Interviewer: Which surface of the target, dihydrofolate reductase from Mycoplasmopsis, does this 63-residue minibinder cover?

Designer: A helix, the loops near it and part of a strand, where charged and nonpolar side chains mingle. The binder meets them mainly with its second and third helices. All structures and binding effects here are computed predictions, with no experimental measurement behind them.

Interviewer: The target's sequence is: MILASTVSGLIGLKDNTLPWYIPKDLIFFSEQTKNSILIFGNNTFQNLPEKMFINKKNRKFYVLSIEKIRQNTNFIDKEFNSISELELFLTENNNKNKDIYLCGGKFIYETFFNHASELYLTTIKNNLDKNFKDEEKIILDIKKIKSFFKNKEKIIYEDFQIKIEKYSK

The binder starts as: NRKRTPQEERIAREHMRRMENSDDPEEVVFDMLDEYRGDPNFDDIRHVLFEVLDEFLERKARQ

In silico complex, binder last:
Amino acid sequence: MILASTVSGLIGLKDNTLPWYIPKDLIFFSEQTKNSILIFGNNTFQNLPEKMFINKKNRKFYVLSIEKIRQNTNFIDKEFNSISELELFLTENNNKNKDIYLCGGKFIYETFFNHASELYLTTIKNNLDKNFKDEEKIILDIKKIKSFFKNKEKIIYEDFQIKIEKYSK
Amino acid sequence: NRKRTPQEERIAREHMRRMENSDDPEEVVFDMLDEYRGDPNFDDIRHVLFEVLDEFLERKARQ
Repeated sequence: MILASTVSGLIGLKDNTLPWYIPKDLIFFSEQTKNSILIFGNNTFQNLPEKMFINKKNRKFYVLSIEKIRQNTNFIDKEFNSISELELFLTENNNKNKDIYLCGGKFIYETFFNHASELYLTTIKNNLDKNFKDEEKIILDIKKIKSFFKNKEKIIYEDFQIKIEKYSK
Repeated sequence: NRKRTPQEERIAREHMRRMENSDDPEEVVFDMLDEYRGDPNFDDIRHVLFEVLDEFLERKARQ
């Protein structure tokens, strides 16, 4: 599981944008998920940066959608049409030799986090939440997620802007 | 916040040079991370590459 949030759990805005632009986090995500299976919800997938489709870096895009996907369909390697279908895949592939990342959004993280053995967490230190109304924000229950991934394995990178950490179950 | 080793200084100079000569400096960072992925000092090298990226972006913003 890989995600970036503020301390309070802000992971995006309701208009499908991020309230930050942090090249170091984008580069970390790209390096960490290279040659891997990435699992997205439909909304997150449709709003991925164009650069991710151009420079796919041997990533496979697996998308959960109840509705038919309208954009970038030629980049989808596998589609799931129900929660049960994705849950079965995760259970059957809760194996040791494939890198599989839950990449969001909120619904994917909150529904499937218990299938992940590891968490890569980027914490954005800036208090961006004060710049937005509650109805504009997408907030993840980050305390619940961190309570499941109890073992802090290491700090991968830290500066005044961000902290990147690895946790395990 | 520690001083860079001689290896780290060479990496920092080469990284800055590559970014200055590139149309896509973020891809340079990715390529250099990939070049060092197996190095026993990889975590320290990543830190240097990110510091130099910040320095590069700060200089570009002042131009």

Each candidate is compared with the parent sequence, the best design so far. What does R46V do?

Designer: Binder Arg46, in the third helix, hydrogen-bonds to the backbone of target Ile156. The candidate is inferior by the score and has no reliable bound pose. Valine can neither reach as far nor donate a side-chain hydrogen bond, which probably explains it.

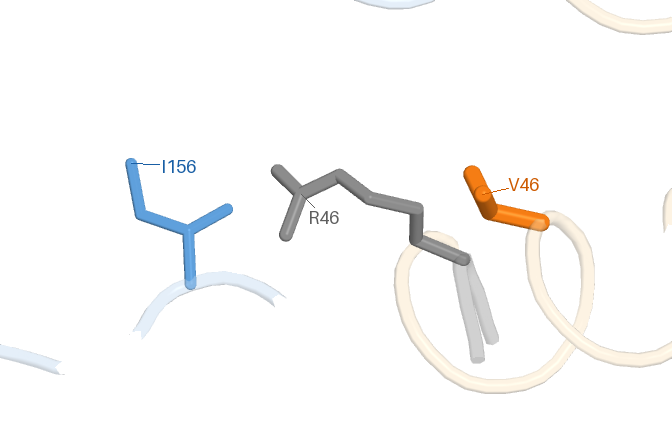
R46V beside target Ile156, with the old side chain gray, the new one orange and the target's residues blue. Only one of the repeated predictions is pictured each time, with dashes for its possible hydrogen bonds; a bond that most other predictions lack is treated as absent in the text.

Interviewer: And E26R, in the second helix?

Designer: Binder Glu26 hydrogen-bonds to target Tyr21, lies against Pro23 and Ile27, and forms a salt bridge with Lys51. Arginine is inferior by the score, leaving the binder's placement uncertain. Reversing the charge likely turns attraction to that lysine into repulsion.

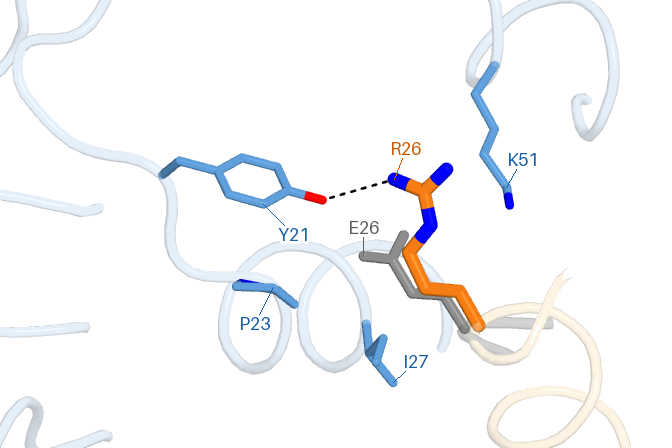
E26R with target Tyr21, Pro23, Ile27 and Lys51.

Interviewer: What about L53D?

Designer: Binder Leu53, in the third helix, only grazes target Pro23, Lys24 and Ile27. The score rates aspartate inferior, and no dependable complex emerges. A charge may be costly in such largely nonpolar surroundings.

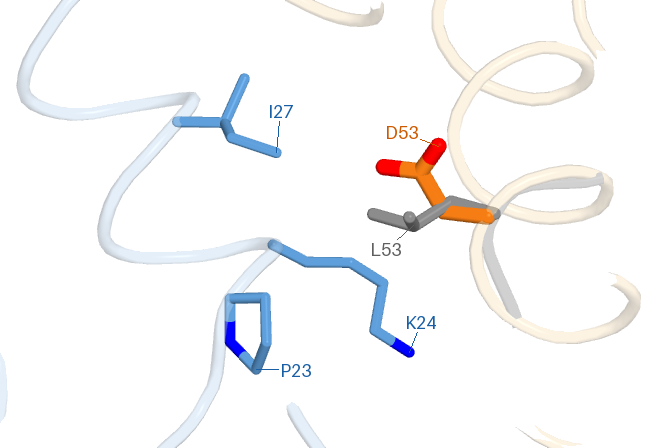
L53D laid onto the parent's pose, near target Pro23, Lys24 and Ile27.

Interviewer: How does F50Q fare?

Designer: Binder Phe50, a helical turn earlier, rests on target Lys24, Ile27 and Tyr157. This candidate is inferior by the score, with no settled pose. The ring spans the target's helix and strand, and a polar amide presumably fills that space poorly.

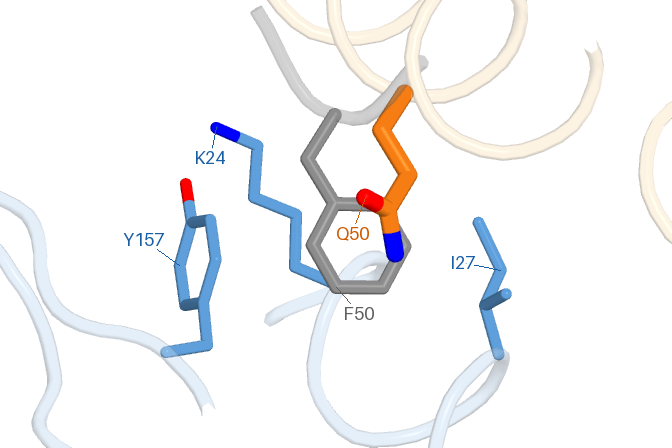
F50Q with target Lys24, Ile27 and Tyr157.

Interviewer: What happens with D34N+D43S+L53I?

Designer: Binder Asp34 pairs with target Lys34 while sitting near the like charge of target Glu31. Binder Asp43 pairs with target Lys154, and binder Leu53 makes the light contacts just described. The combination is inferior by the score and cannot be placed confidently. Removing the salt-bridging acids may matter, but no single substitution can be blamed.

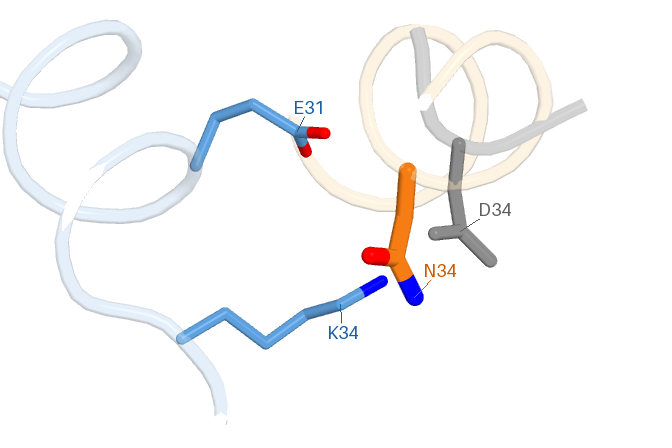
D34N laid onto the parent's pose, near target Glu31 and Lys34.

Interviewer: And F30L?

Designer: Binder Phe30, in the second helix, lies across target Ser30, Glu31, Lys34 and Lys57. Leucine is superior by the score, so this becomes the parent sequence. It sits against target Ile27 and Ser30, which suggests that a smaller aliphatic group fits here more comfortably than a ring.

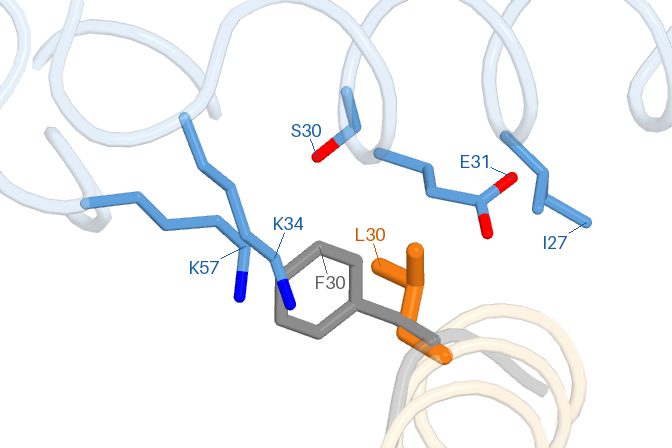
F30L among target Ile27, Ser30, Glu31, Lys34 and Lys57.

Interviewer: What does L30Y do at the same position?

Designer: It replaces the leucine touching target Ile27 and Ser30, and the result is inferior by the score. Tyrosine contacts target Ser30, Glu31 and Lys57 but gives up Ile27. It resembles the original phenylalanine, so ring bulk may again be the drawback.

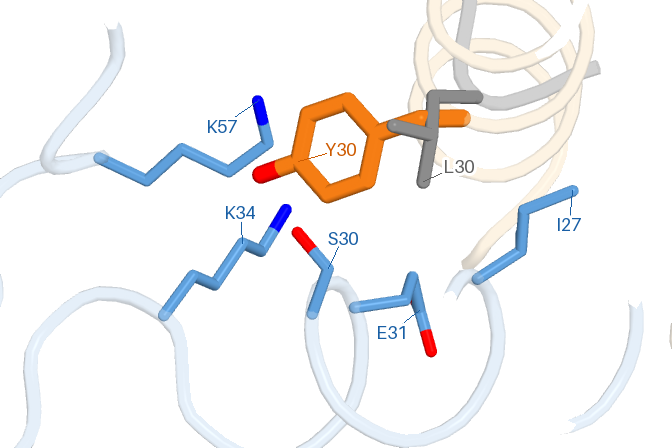
L30Y among target Ile27, Ser30, Glu31, Lys34 and Lys57.

Interviewer: How about L33Y?

Designer: Binder Leu33, also in the second helix, just brushes target Ile27 and Glu31. By the score, tyrosine is far inferior, and the pose becomes unreliable. There may be too little room for a ring, either at the interface or between the binder's helices.

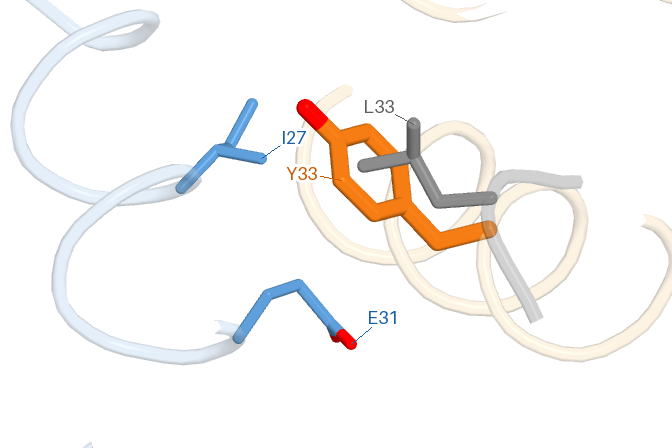
L33Y near target Ile27 and Glu31.

Interviewer: And L30M+L53F?

Designer: Binder Leu30 touches target Ile27 and Ser30, while binder Leu53 skims target Pro23, Lys24 and Ile27. The pair is inferior by the score. Yet methionine keeps leucine's partners, and phenylalanine presses more fully on its neighbors. Binder Arg46 also settles against target Ile156, and binder Arg37 is no longer near the like charge of target Lys34. These contacts don't explain the decline.

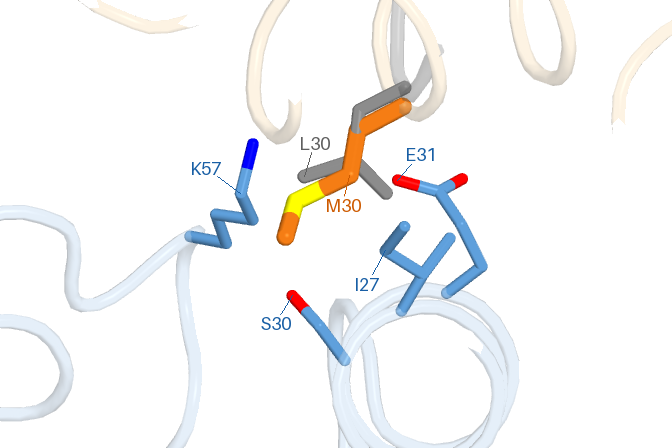
L30M with target Ile27, Ser30, Glu31 and Lys57.

Interviewer: What comes of R37K?

Designer: Binder Arg37, in the loop after the second helix, forms a salt bridge with target Glu31 and began close to the positive target Lys34. The score finds lysine superior, and it joins the parent sequence. It makes no lasting target contact. Avoiding repulsion might outweigh losing the bridge, though that is only an inference.

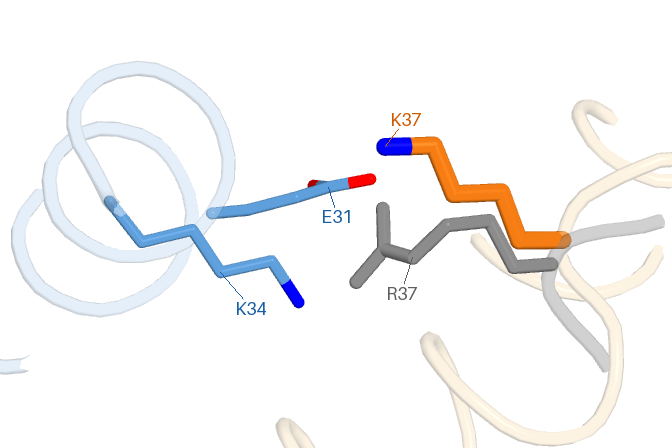
R37K near target Glu31 and Lys34.

Interviewer: What about D54Y+L57F, in the third helix?

Designer: Binder Asp54 lies against target Lys24 and pairs with its charge, though the acidic target Asp159 is close. Binder Leu57 rests on target Pro23. This candidate is far inferior by the score, with no trustworthy pose. The lost salt bridge, crowding by the rings, or both could be responsible.

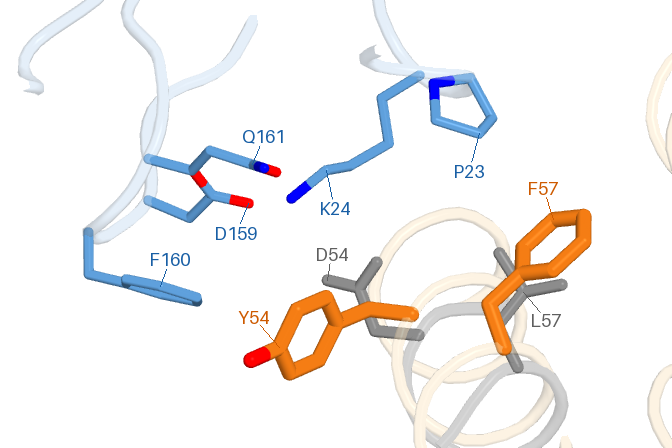
D54Y+L57F with target Pro23, Lys24, Asp159, Phe160 and Gln161.

Interviewer: How does D34E+V52G turn out?

Designer: Binder Asp34 has its salt bridge to target Lys34, and binder Val52, in the third helix, has no regular target contact. The candidate is far superior by the score, and both substitutions carry forward. Glutamate keeps the bridge, glycine stays clear of the target, and binder Arg46 gains contact with target Tyr157. The longer acid may reach its partner more easily, or glycine may let the helices shift; the effects cannot be separated.

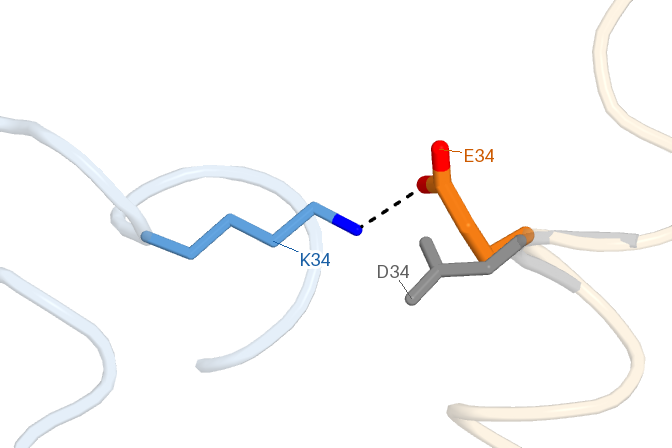
D34E beside target Lys34.

Interviewer: And E9K+H15L+N21A?

Designer: All three lie in the binder's first helix, without sustained target contact. Together they are superior by the score and enter the parent sequence. The new residues don't engage the target either, so contacts offer no explanation. Leucine and alanine generally favor helices, so the group may steady the binder's fold.

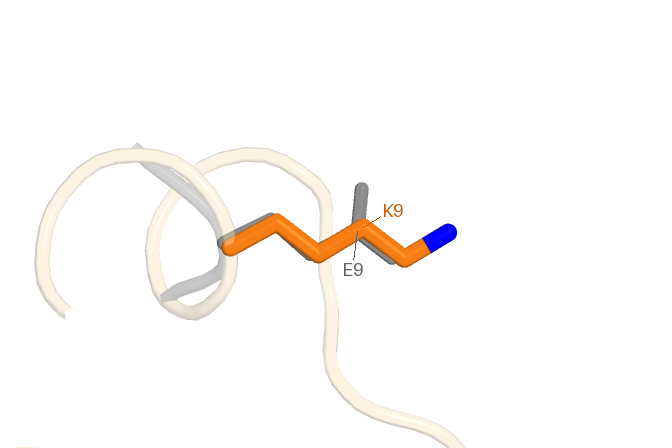
E9K, with no target residue close enough to be drawn.

Interviewer: What does L57V do?

Designer: It shortens the binder leucine resting on target Pro23. That is far inferior by the score. Valine no longer holds the contact, suggesting that this position needs leucine's reach. Valine's branching near the backbone also suits helices less well.

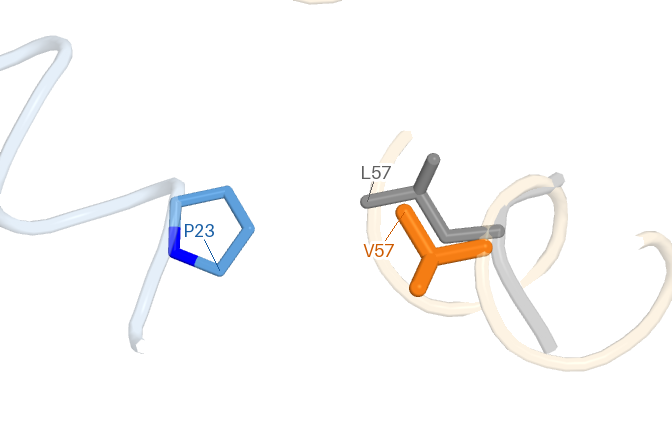
L57V near target Pro23.

Interviewer: And L30E+G52A?

Designer: In the current parent sequence, binder Leu30 lies against target Ser30, Glu31 and Lys57, while binder Gly52 is off the interface. The score ranks the pair inferior. Glutamate touches target Ser30 and Lys57, hydrogen-bonding to the first and forming a salt bridge with the second; alanine makes no steady target contact. The new bonds may not repay the cost of shielding a charge from water, but alanine could also be the cause.

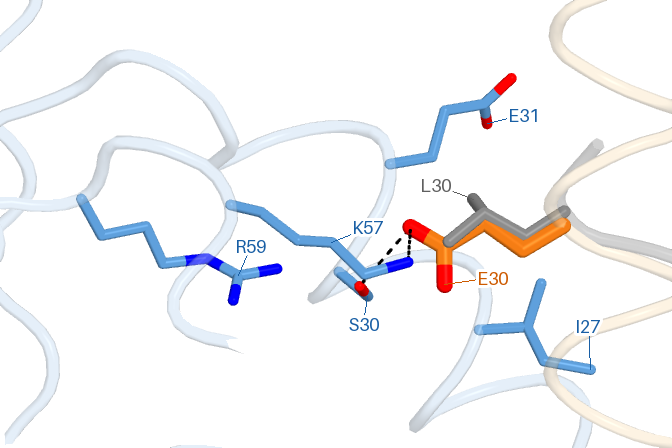
L30E among target Ile27, Ser30, Glu31, Lys57 and Arg59.

Interviewer: What about L30E+R46E+F50Y?

Designer: Binder Leu30 has those same neighbors. Binder Arg46 now pairs with target Glu31 and lies along Ile156 and Tyr157, and binder Phe50 covers target Lys24, Ile27 and Tyr157. The candidate is far inferior by the score, with no credible pose. An acid at 46 would plausibly repel target Glu31, although the other substitutions may contribute.

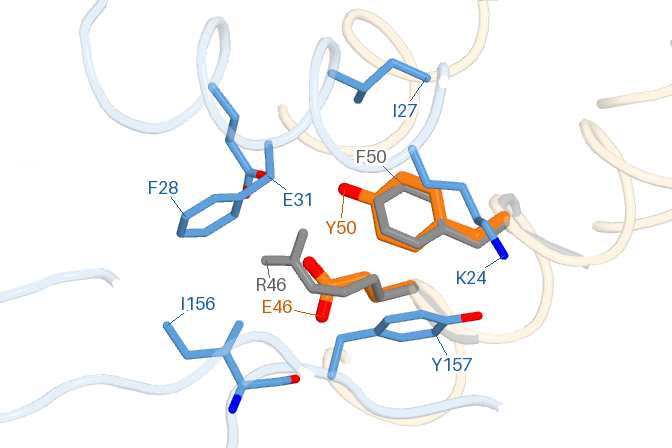
R46E+F50Y laid onto the parent's pose, with target Lys24, Ile27, Phe28, Glu31, Ile156 and Tyr157.

Interviewer: And V29K+F50Y?

Designer: Binder Val29, in the second helix, touches target Ile27, as does binder Phe50 alongside its contacts with Lys24 and Tyr157. By the score this is far inferior, and the placement is unresolved. Both substitutions bring polar groups to a nonpolar patch, a likely problem, but neither is tested alone.

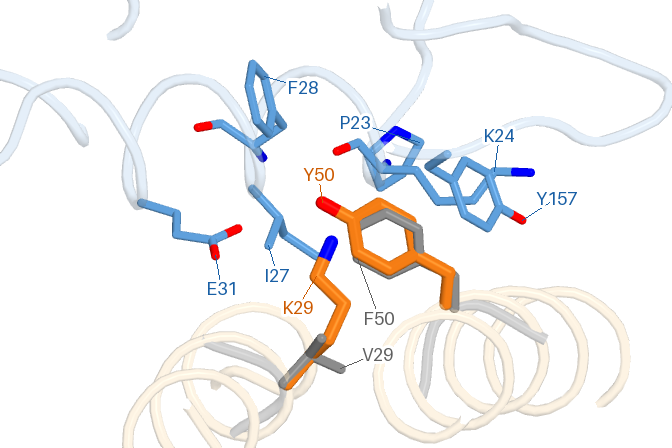
V29K+F50Y laid onto the parent's pose, with target Pro23, Lys24, Ile27, Phe28, Glu31 and Tyr157.

Interviewer: Which design comes out best overall?

Designer: The one carrying E9K+H15L+N21A+F30L+D34E+R37K+V52G. It is far superior to the start by the score, and its interface is predicted with confidence.

Its sequence is: NRKRTPQEKRIARELMRRMEASDDPEEVVLDMLEEYKGDPNFDDIRHVLFEGLDEFLERKARQ

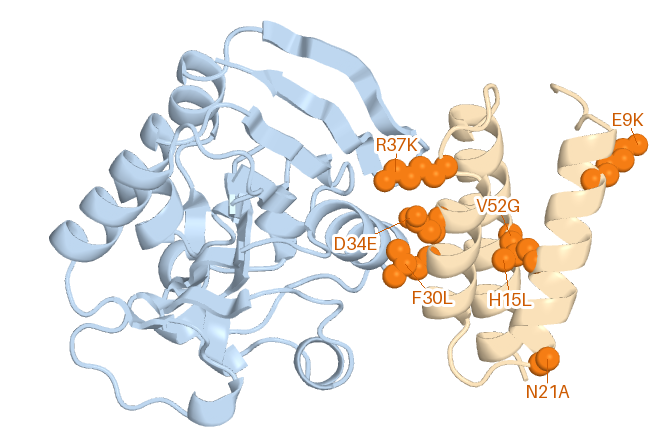
The final complex, with the target pale blue, the binder pale orange and side chains that differ from the start as orange spheres.

Interviewer: What does this target want from a binder?

Designer: The predictions favor a nonpolar center ringed by matched charges. Binder Val29 and Phe50 cover target Ile27, with the phenylalanine also reaching target Lys24 and Tyr157. Binder Leu57 reaches target Pro23, and leucine is preferred to the aromatic rings tried at binder position 30.

Around them, binder acids meet target lysines: Asp24 and Glu26 with Lys51, Glu27 with Lys57, Glu34 with Lys34, and Asp54 with Lys24. Binder Arg46 supplies a long, positive side chain for target Glu31 and the strand, where binder His47 touches Tyr157 and hydrogen-bonds to the backbone of Glu158. Some of these, including binder Asp24, Glu27 and His47, are never varied, so their importance is untested.

The predictions argue against reversing the charge at binder position 26, putting valine at 46 or 57, adding tyrosine at 33, or bringing polar groups into the center at 50 and 53. Extra contacts alone are no guarantee of better predicted binding, and positions away from the target can matter too.